Student: The target is the large ribosomal RNA subunit accumulation protein YceD from Nitrosomonadales: MEMNHINNIDFAKRLQTLEGEVPFDALQRLNALLAMDGVNAQSKIKYQLVGQIQKYQLPSLHLYIDASLPMLCQRCLESMQIPIKLQFDYVISAEMPESLDAIDDMDWVEASVDMDLQALIEDELLIALPIAPVHASLCKQLKFETGEKVNPFSVLKSLKKD

The starting minibinder is: NPLQLLDLLKEEAEEFQTRKEVAEYAEEIRLDIIQMFRAAASGGEEPSPEDMKLREEAAELQEELIKLRRRRSKKEKEKEKEKEK

Predicted complex (target, then binder):
Amino acid sequence: MEMNHINNIDFAKRLQTLEGEVPFDALQRLNALLAMDGVNAQSKIKYQLVGQIQKYQLPSLHLYIDASLPMLCQRCLESMQIPIKLQFDYVISAEMPESLDAIDDMDWVEASVDMDLQALIEDELLIALPIAPVHASLCKQLKFETGEKVNPFSVLKSLKKD
Amino acid sequence: NPLQLLDLLKEEAEEFQTRKEVAEYAEEIRLDIIQMFRAAASGGEEPSPEDMKLREEAAELQEELIKLRRRRSKKEKEKEKEKEK
């Protein structure tokens, strides 16, 4: 029953800090995009959440994410570890703040007695994850030359060269 | 047309205003884009110029998704300025 659910205003006002690691099997939406066969000792999703009080007594959160995620290289189809380091600052409010000029450099989260921290981390990772990663160099598609498979987009490109 | 699809996805993404909306959109389109790239994978040793262009466009879409997380829609900003006049 104990999830990483947080009363985010109380967390911020008490200036609390929470550190931890999210197990991969807890993030089902993210896992659909990962090369889970490539999970290894480098694979991690670590985080730190810090409660803060900003200008004008605004409760806020700072979220740090340090992740290394197995993803499939879109050139050679072998897994690779993608490092992702992110930091976010959120103002906590029941409604979107009307004075956005004072907080344009911060994000906003809805005030909640039951904020799902793992869902927040998953949302931010889903946004930050590279769409089609490839190795930096020297990776080759040698298996396609020995297979009799045809690249469907190469065929379509030939038909549409008009 | 993969390049036209990526352009349409960039335009559609500009309509979202919340982090949850952007995250859900990123999840939905990413699988489609990955399948498109796998179907477009060249049979040769080197990526084709079109494969490289597709990767560049996908990286631009990725950057747009990251930026959208923090912004309000241009339409809402325009409406707020008009109301304050």
């Amino acid at each position: 029953m104990e999830m990483n659910h947080i009363n985010n205003i109380d967390f911020a006002k008490r200036l609390q800090t929470l550190e931890g690691e999210v197990p991969f099997d807890a993030l089902q939406r993210l896992n659909a995009l990962l090369a889970m066969d490539g999970v290894n000792a480098q694979s991690k999703i670590k985080y730190q959440l810090v409660g803060q009080i900003q200008k004008y007594q605004l409760p806020s959160l700072h979220l740090y994410i340090d992740a290394s995620l197995p993803m499939l290289c879109q050139r050679c189809l072998e897994s690779m570890q993608i490092p992702i380091k992110l930091q976010f600052d959120y103002v906590i409010s029941a409604e979107m703040p009307e004075s956005l000029d004072a907080i344009d450099d911060m994000d906003w989260v809805e005030a909640s007695v039951d904020m799902d921290l793992q869902a927040l981390i998953e949302d931010e990772l889903l946004i930050a994850l590279p769409i089609a990663p490839v190795h930096a160099s020297l990776c080759k598609q040698l298996k396609f030359e020995t297979g009799e498979k045809v690249n469907p987009f190469s065929v379509l490109k030939s038909l549409k060269k008009d | 047309n993969p390049l036209q699809l990526l352009d349409l996805l960039k335009e559609e993404a500009e309509e979202f205003q919340t982090r949850k909306e952007v995250a859900e959109y990123a999840e939905e389109i990413r699988l489609d884009i990955i399948q498109m790239f796998r179907a477009a994978a060249s049979g040769g040793e080197e990526p084709s110029p079109e494969d490289m262009k597709l990767r560049e466009e996908a990286a631009e879409l990725q950057e747009e998704l990251i930026k959208l997380r923090r912004r309000r829609s241009k339409k809402e900003k325009e409406k707020e300025k008009e109301k304050e006049k």

Tutor: All structures and binding changes here are computed predictions, unconfirmed by measurement.

Student: What does Ala26Leu + Glu27Leu do to the binder?

Tutor: It is predicted to boost binding greatly and becomes the best design so far. On the binder's second helix, Ala26 only grazes the target, whereas Leu26 rests against target Ile127. Leu27 gives up glutamate's salt bridge to target Arg29 but adds target Leu33, while binder Glu24 pairs with Arg29 as the binder repositions. Covering this hydrophobic patch probably helps, though the swaps share the credit.

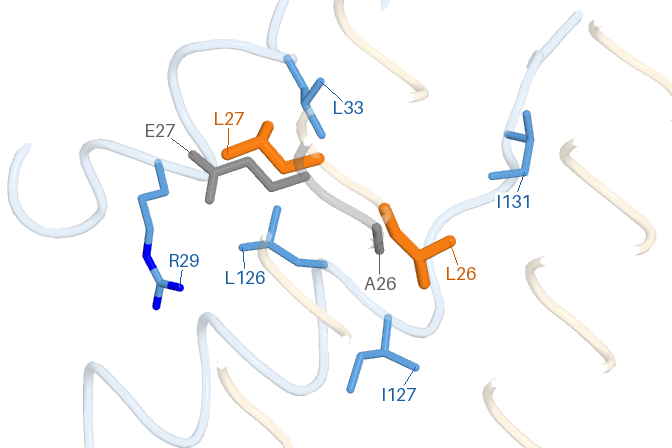
Ala26Leu + Glu27Leu near Arg29, Leu33, Leu126 and Ile127, with old side chains gray, new ones orange and target residues blue. Throughout, dashed lines are the polar contacts of just the one model drawn; some don't hold up in repeat predictions, and the text doesn't count them.

Student: What about Glu24Trp + Gln62Asn?

Tutor: Predicted binding diminishes sharply. Tryptophan cannot keep the salt bridge to target Arg29. On the third helix, Gln62 hydrogen-bonds to the backbone of target Ile127 and Leu129, but the shorter asparagine reaches only Leu129. The binder also moves, and either lost bond could matter.

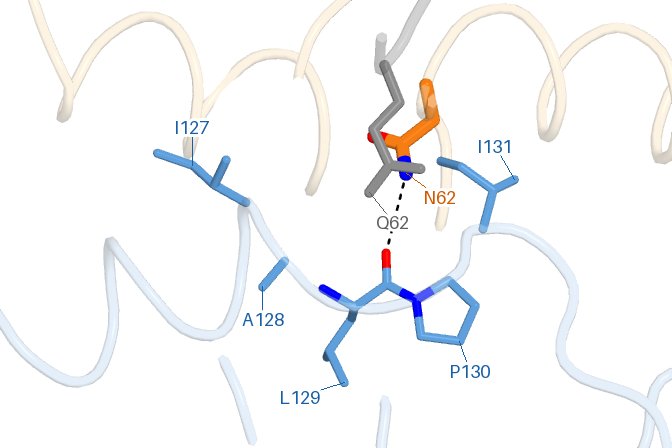
Gln62Asn beside target Ile127, Leu129 and Ile131.

Student: And Gln62Met + Glu76Arg?

Tutor: This variant is predicted to diminish binding. Methionine lacks glutamine's amide, and position 62 loses both its hydrogen bonds and its contact with target Ile131 as the binder shifts. Position 76, on the last helix, hardly engages the target in either form, so I suspect the missing amide.

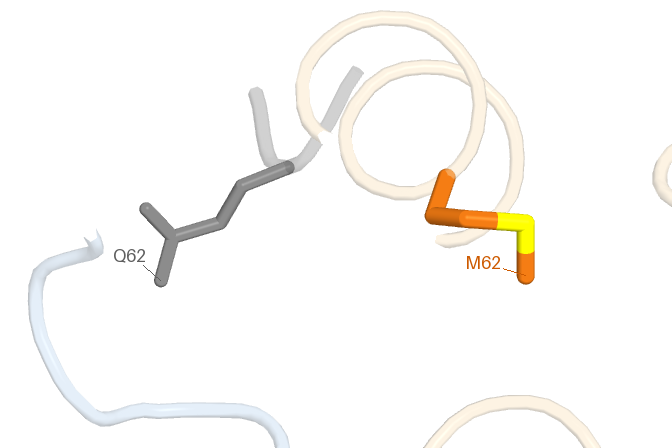
Gln62Met with the old binder overlaid on the new pose and no target residue close enough to draw.

Student: How does Ala59Arg + Arg70Gly fare?

Tutor: A boost in binding is predicted, making this the best design so far. Position 59, on the third helix, touches target Ile131 before and after, while loop position 70 loses only a faint brush with target Asp105. These contacts do not explain the gain.

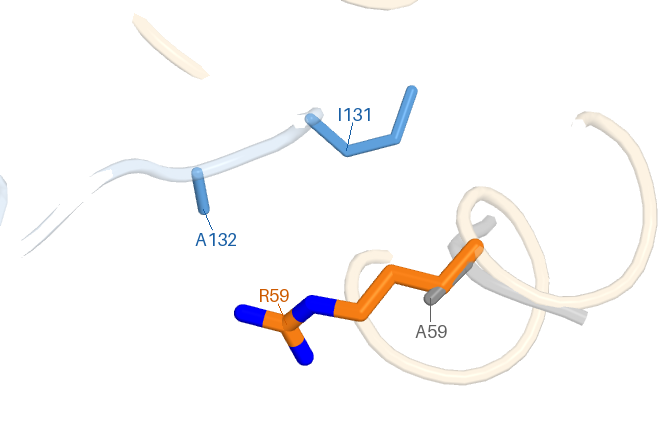
Ala59Arg near target Ile131 and Ala132.

Student: What happens with Lys20Ser + Leu26Ala?

Tutor: The pair is predicted to diminish binding greatly. Ser20 gains a hydrogen bond to target Asp123, but alanine at 26 scarcely reaches target Ile127, and the binder settles differently. That suggests leucine's bulk is valuable, although the serine may contribute to the loss.

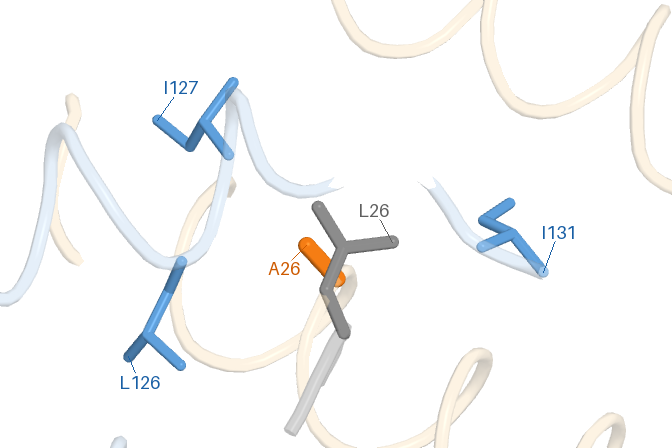
Leu26Ala near target Leu126, Ile127 and Ile131.

Student: What comes of Arg30Asn + Gly43Ala?

Tutor: It is predicted to boost binding and takes over as the best design so far. Arg30, on the second helix, hydrogen-bonds to the backbone of target Leu126 and Leu129; Asn30 bonds to that of Pro130 and Ala132 instead. The binder adjusts, bringing its Ile33 against target Ile131 and Ala132, and its Ile34 against target Gln74. A compact amide may let the helix sit closer. Ala43, like the glycine, stays off the target, though it could steady the helix.

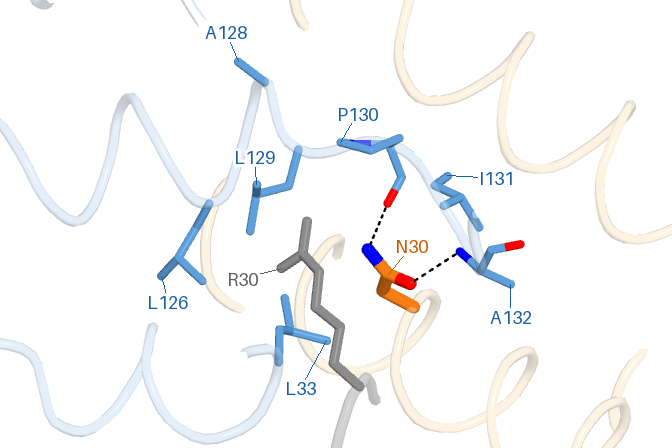
Arg30Asn among target Leu33, Leu126, Leu129, Pro130, Ile131 and Ala132.

Student: Then Arg55Val + Arg72Tyr?

Tutor: Predicted binding holds level, so neither swap is kept. On the third helix, valine loses Arg55's contact with target Ile131 and its hydrogen bond to the Ala132 backbone. Binder Asn30 loses its backbone bonds too, but Arg59 gains one to target Ile131, perhaps compensating. Loop position 72 stays clear of the target.

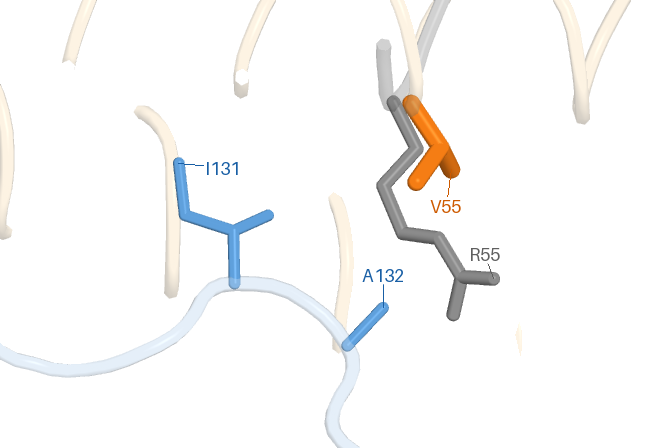
Arg55Val near target Ile131 and Ala132, with the old binder overlaid on the new pose.

Student: What about Glu24Asp + Lys81Arg?

Tutor: Binding is predicted to stay about the same. Aspartate preserves the salt bridge to target Arg29, so a shorter acid seems to serve. Position 81 engages nothing on the target either way.

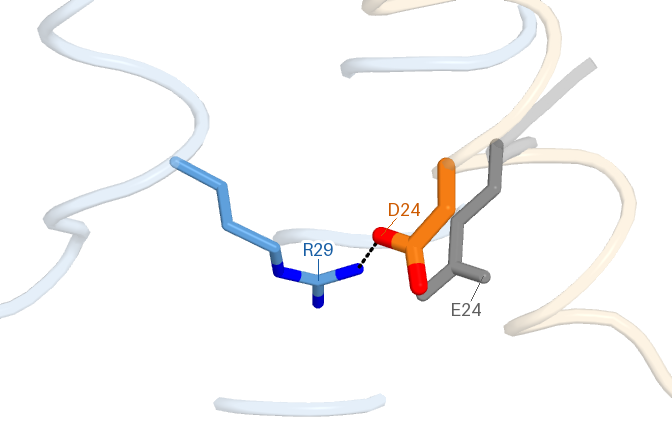
Glu24Asp beside target Arg29.

Student: And Ile34Val + Lys75Tyr?

Tutor: No real change in binding is predicted. The smaller valine keeps target Ala132 and lets go of Gln74, apparently a dispensable contact. Binder position 75 remains outside the interface.

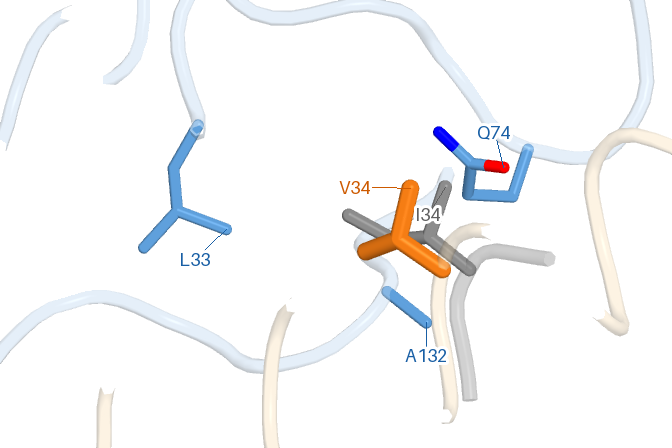
Ile34Val near target Leu33, Gln74 and Ala132.

Student: What does Arg19Tyr + Leu31Gln do?

Tutor: It leaves predicted binding essentially unchanged. Tyrosine forfeits Arg19's salt bridges to target Asp107 and Glu124, yet keeps the hydrogen bond to the Trp108 backbone and lies against Tyr90, Trp108 and Leu120. Aromatic packing may offset the lost charge. Gln31 retains leucine's contact with target Leu33 but drops Ala32.

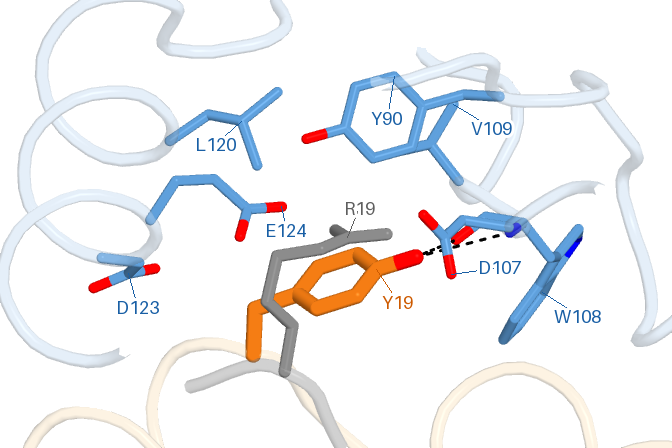
Arg19Tyr among target Tyr90, Asp107, Trp108, Leu120, Asp123 and Glu124.

Student: How about Glu46Pro + Lys75Trp?

Tutor: The prediction is for similar binding. In a binder loop, Glu46 skims target Gln141, whereas proline meets Phe144, seemingly too peripheral to help. Trp75, like the lysine, finds no partner.

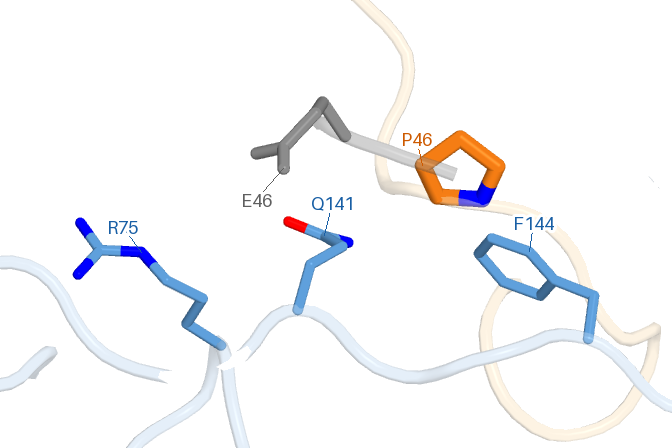
Glu46Pro near target Arg75, Gln141 and Phe144.

Student: And Ile34Phe + Arg55Lys?

Tutor: Predicted binding hardly moves. Phe34 keeps target Gln74 but loses Ala132. Lys55 preserves arginine's hydrogen bond to the Ala132 backbone while leaving Ile131. Both binder positions appear to tolerate different shapes.

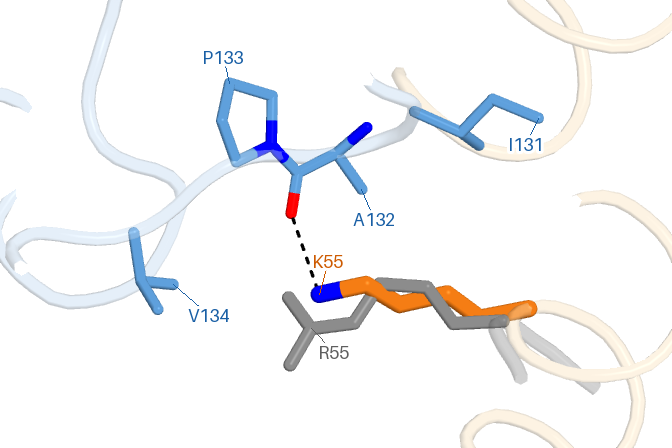
Arg55Lys beside target Ile131, Ala132 and Val134.

Student: What happens with Lys20Glu + Asn30Lys?

Tutor: Together they are predicted to diminish binding steeply. Lys30 bonds to the backbone of target Leu126, Ile127 and Leu129 instead of Pro130 and Ala132, recalling the earlier arginine. The binder shifts, and its Arg19 and Val22 lose hold of target Trp108 and Ile127, respectively. A long side chain at 30 may displace the helix. Glu20 loses lysine's faint contacts and might also be repelled by target Asp123.

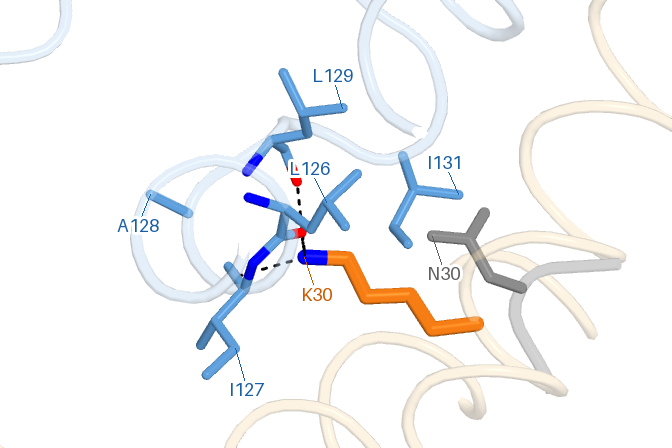
Asn30Lys near target Leu126, Ile127, Leu129 and Ile131, with the old binder overlaid on the new pose.

Student: What about Glu45Met + Lys75Arg?

Tutor: These are predicted to be neutral for binding. Neither binder position has a lasting contact with the target before or after, which probably explains it.

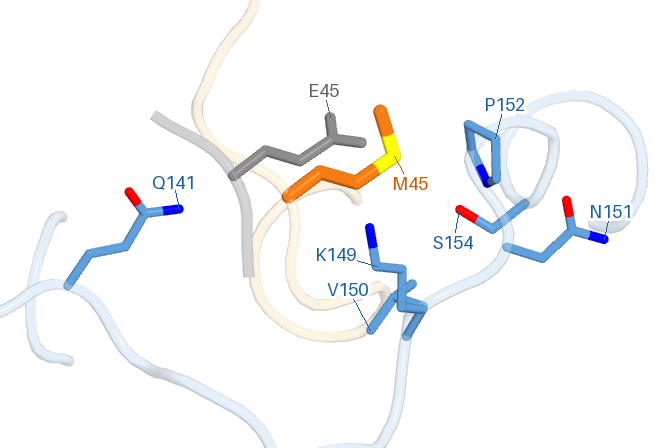
Glu45Met with target Gln141, Lys149 and Val150.

Student: And Ala41Val + Arg71Ser?

Tutor: Binding is predicted to remain comparable. Late in the second helix, Ala41 only brushes the target, while valine meets target Leu142 and Phe144 and forms a main-chain hydrogen bond with the latter. Position 71 stays uninvolved. Extra contact at this edge apparently adds little.

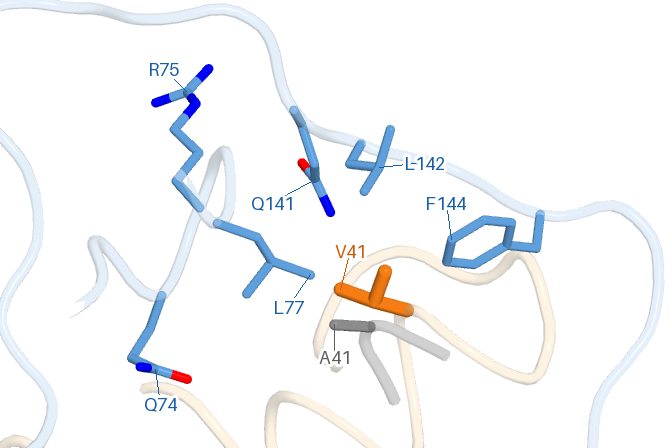
Ala41Val near target Gln74, Arg75, Leu142 and Phe144.

Student: How does Arg38Glu + Arg71Ile fare?

Tutor: It is predicted to diminish binding by a wide margin. Glutamate abandons Arg38's contact with target Leu77, and the previously unengaged position 71 now puts a hydrophobic group against acidic target Asp107. The binder moves, pulling its Arg19 from target Leu120 and Asp123. Since the Ser71 variant tolerates losing that arginine, the change at 38 or the isoleucine itself is the likelier cause.

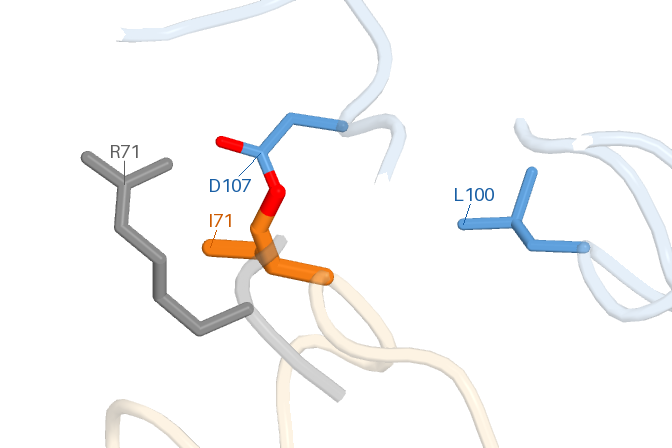
Arg71Ile near target Leu100 and Asp107, with the old binder overlaid on the new pose.

Student: What does Phe37Gln + Arg69Lys do?

Tutor: Predicted binding stays roughly where it is. Gln37 keeps phenylalanine's contact with target Gln74 and adds Leu77. Lys69 retains the salt bridge to target Asp107 and also reaches Glu124 and Ile127. The binder shifts and its Asn30 loses its backbone bonds, so gains and losses may cancel.

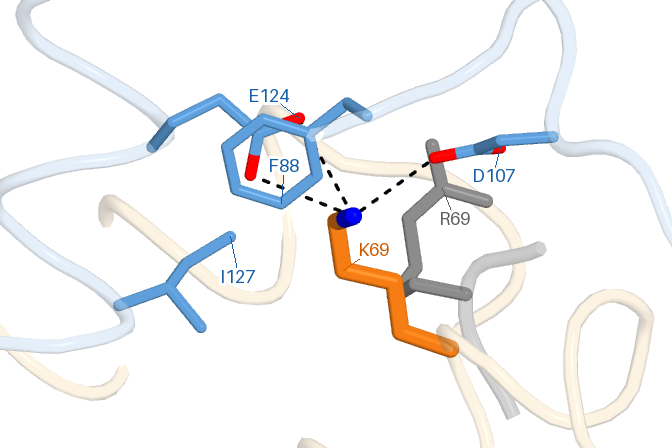
Arg69Lys among target Phe88, Asp107, Glu124 and Ile127.

Student: And Leu27Arg + Gly44Lys?

Tutor: No appreciable difference in binding is predicted. Arg27 leaves target Leu33 but keeps Leu126 and hydrogen-bonds to the Arg29 backbone, so leucine seems optional here. Loop position 44 loses only a glancing contact with target Glu145.

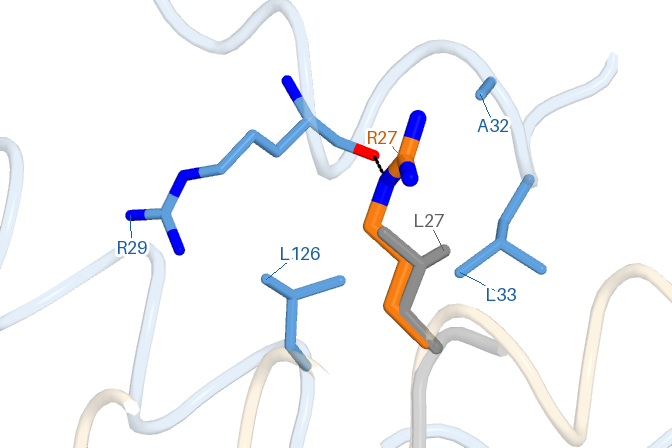
Leu27Arg near target Arg29, Leu33 and Leu126.

Student: Which design comes out best overall?

Tutor: The one carrying Ala26Leu + Glu27Leu + Arg30Asn + Gly43Ala + Ala59Arg + Arg70Gly, which is predicted to bind far better than the start: NPLQLLDLLKEEAEEFQTRKEVAEYLLEINLDIIQMFRAAASAGEEPSPEDMKLREEARELQEELIKLRGRRSKKEKEKEKEKEK

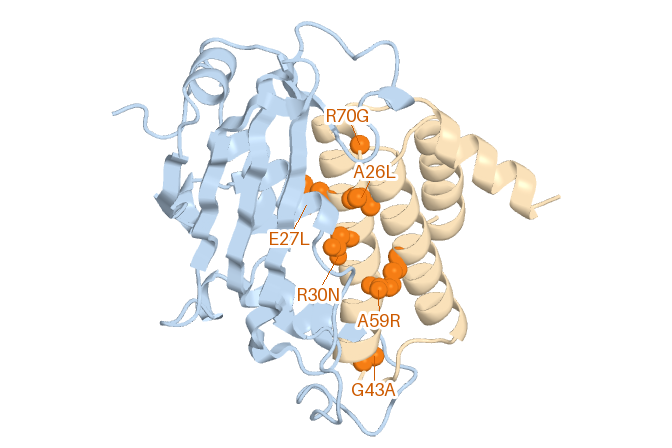
The final complex, with the target pale blue, the binder pale orange and side chains that differ from the start as orange spheres.

Student: So what does this target want from a binder?

Tutor: The predictions favor gripping the target stretch from Leu126 to Ala132, covering its hydrophobic side chains while hydrogen-bonding to its backbone. Because the swaps come in pairs, individual preferences are inferences.

On the binder, that means leucine at 26, joining Val22, Ala23 and Ile66 around target Ile127, with Ile33 and Ala58 against target Ile131. For the backbone, the predictions favor a compact asparagine at 30 and glutamine at 62. Around this core, they suggest an acid at 24 for target Arg29, arginine or lysine at 69 for target Asp107, and arginine or tyrosine at 19 for the Trp108 backbone. Binder positions 27, 31, 34, 37 and 55 accept some variety, while added contacts at 41 and 46 bring no predicted benefit.

They argue against shrinking Leu26, placing a long positive side chain at 30, or shortening or removing the amide at 62. Replacing Lys20, or introducing Trp24, Glu38 or Ile71, also warrants caution, since each accompanies a large predicted loss of binding.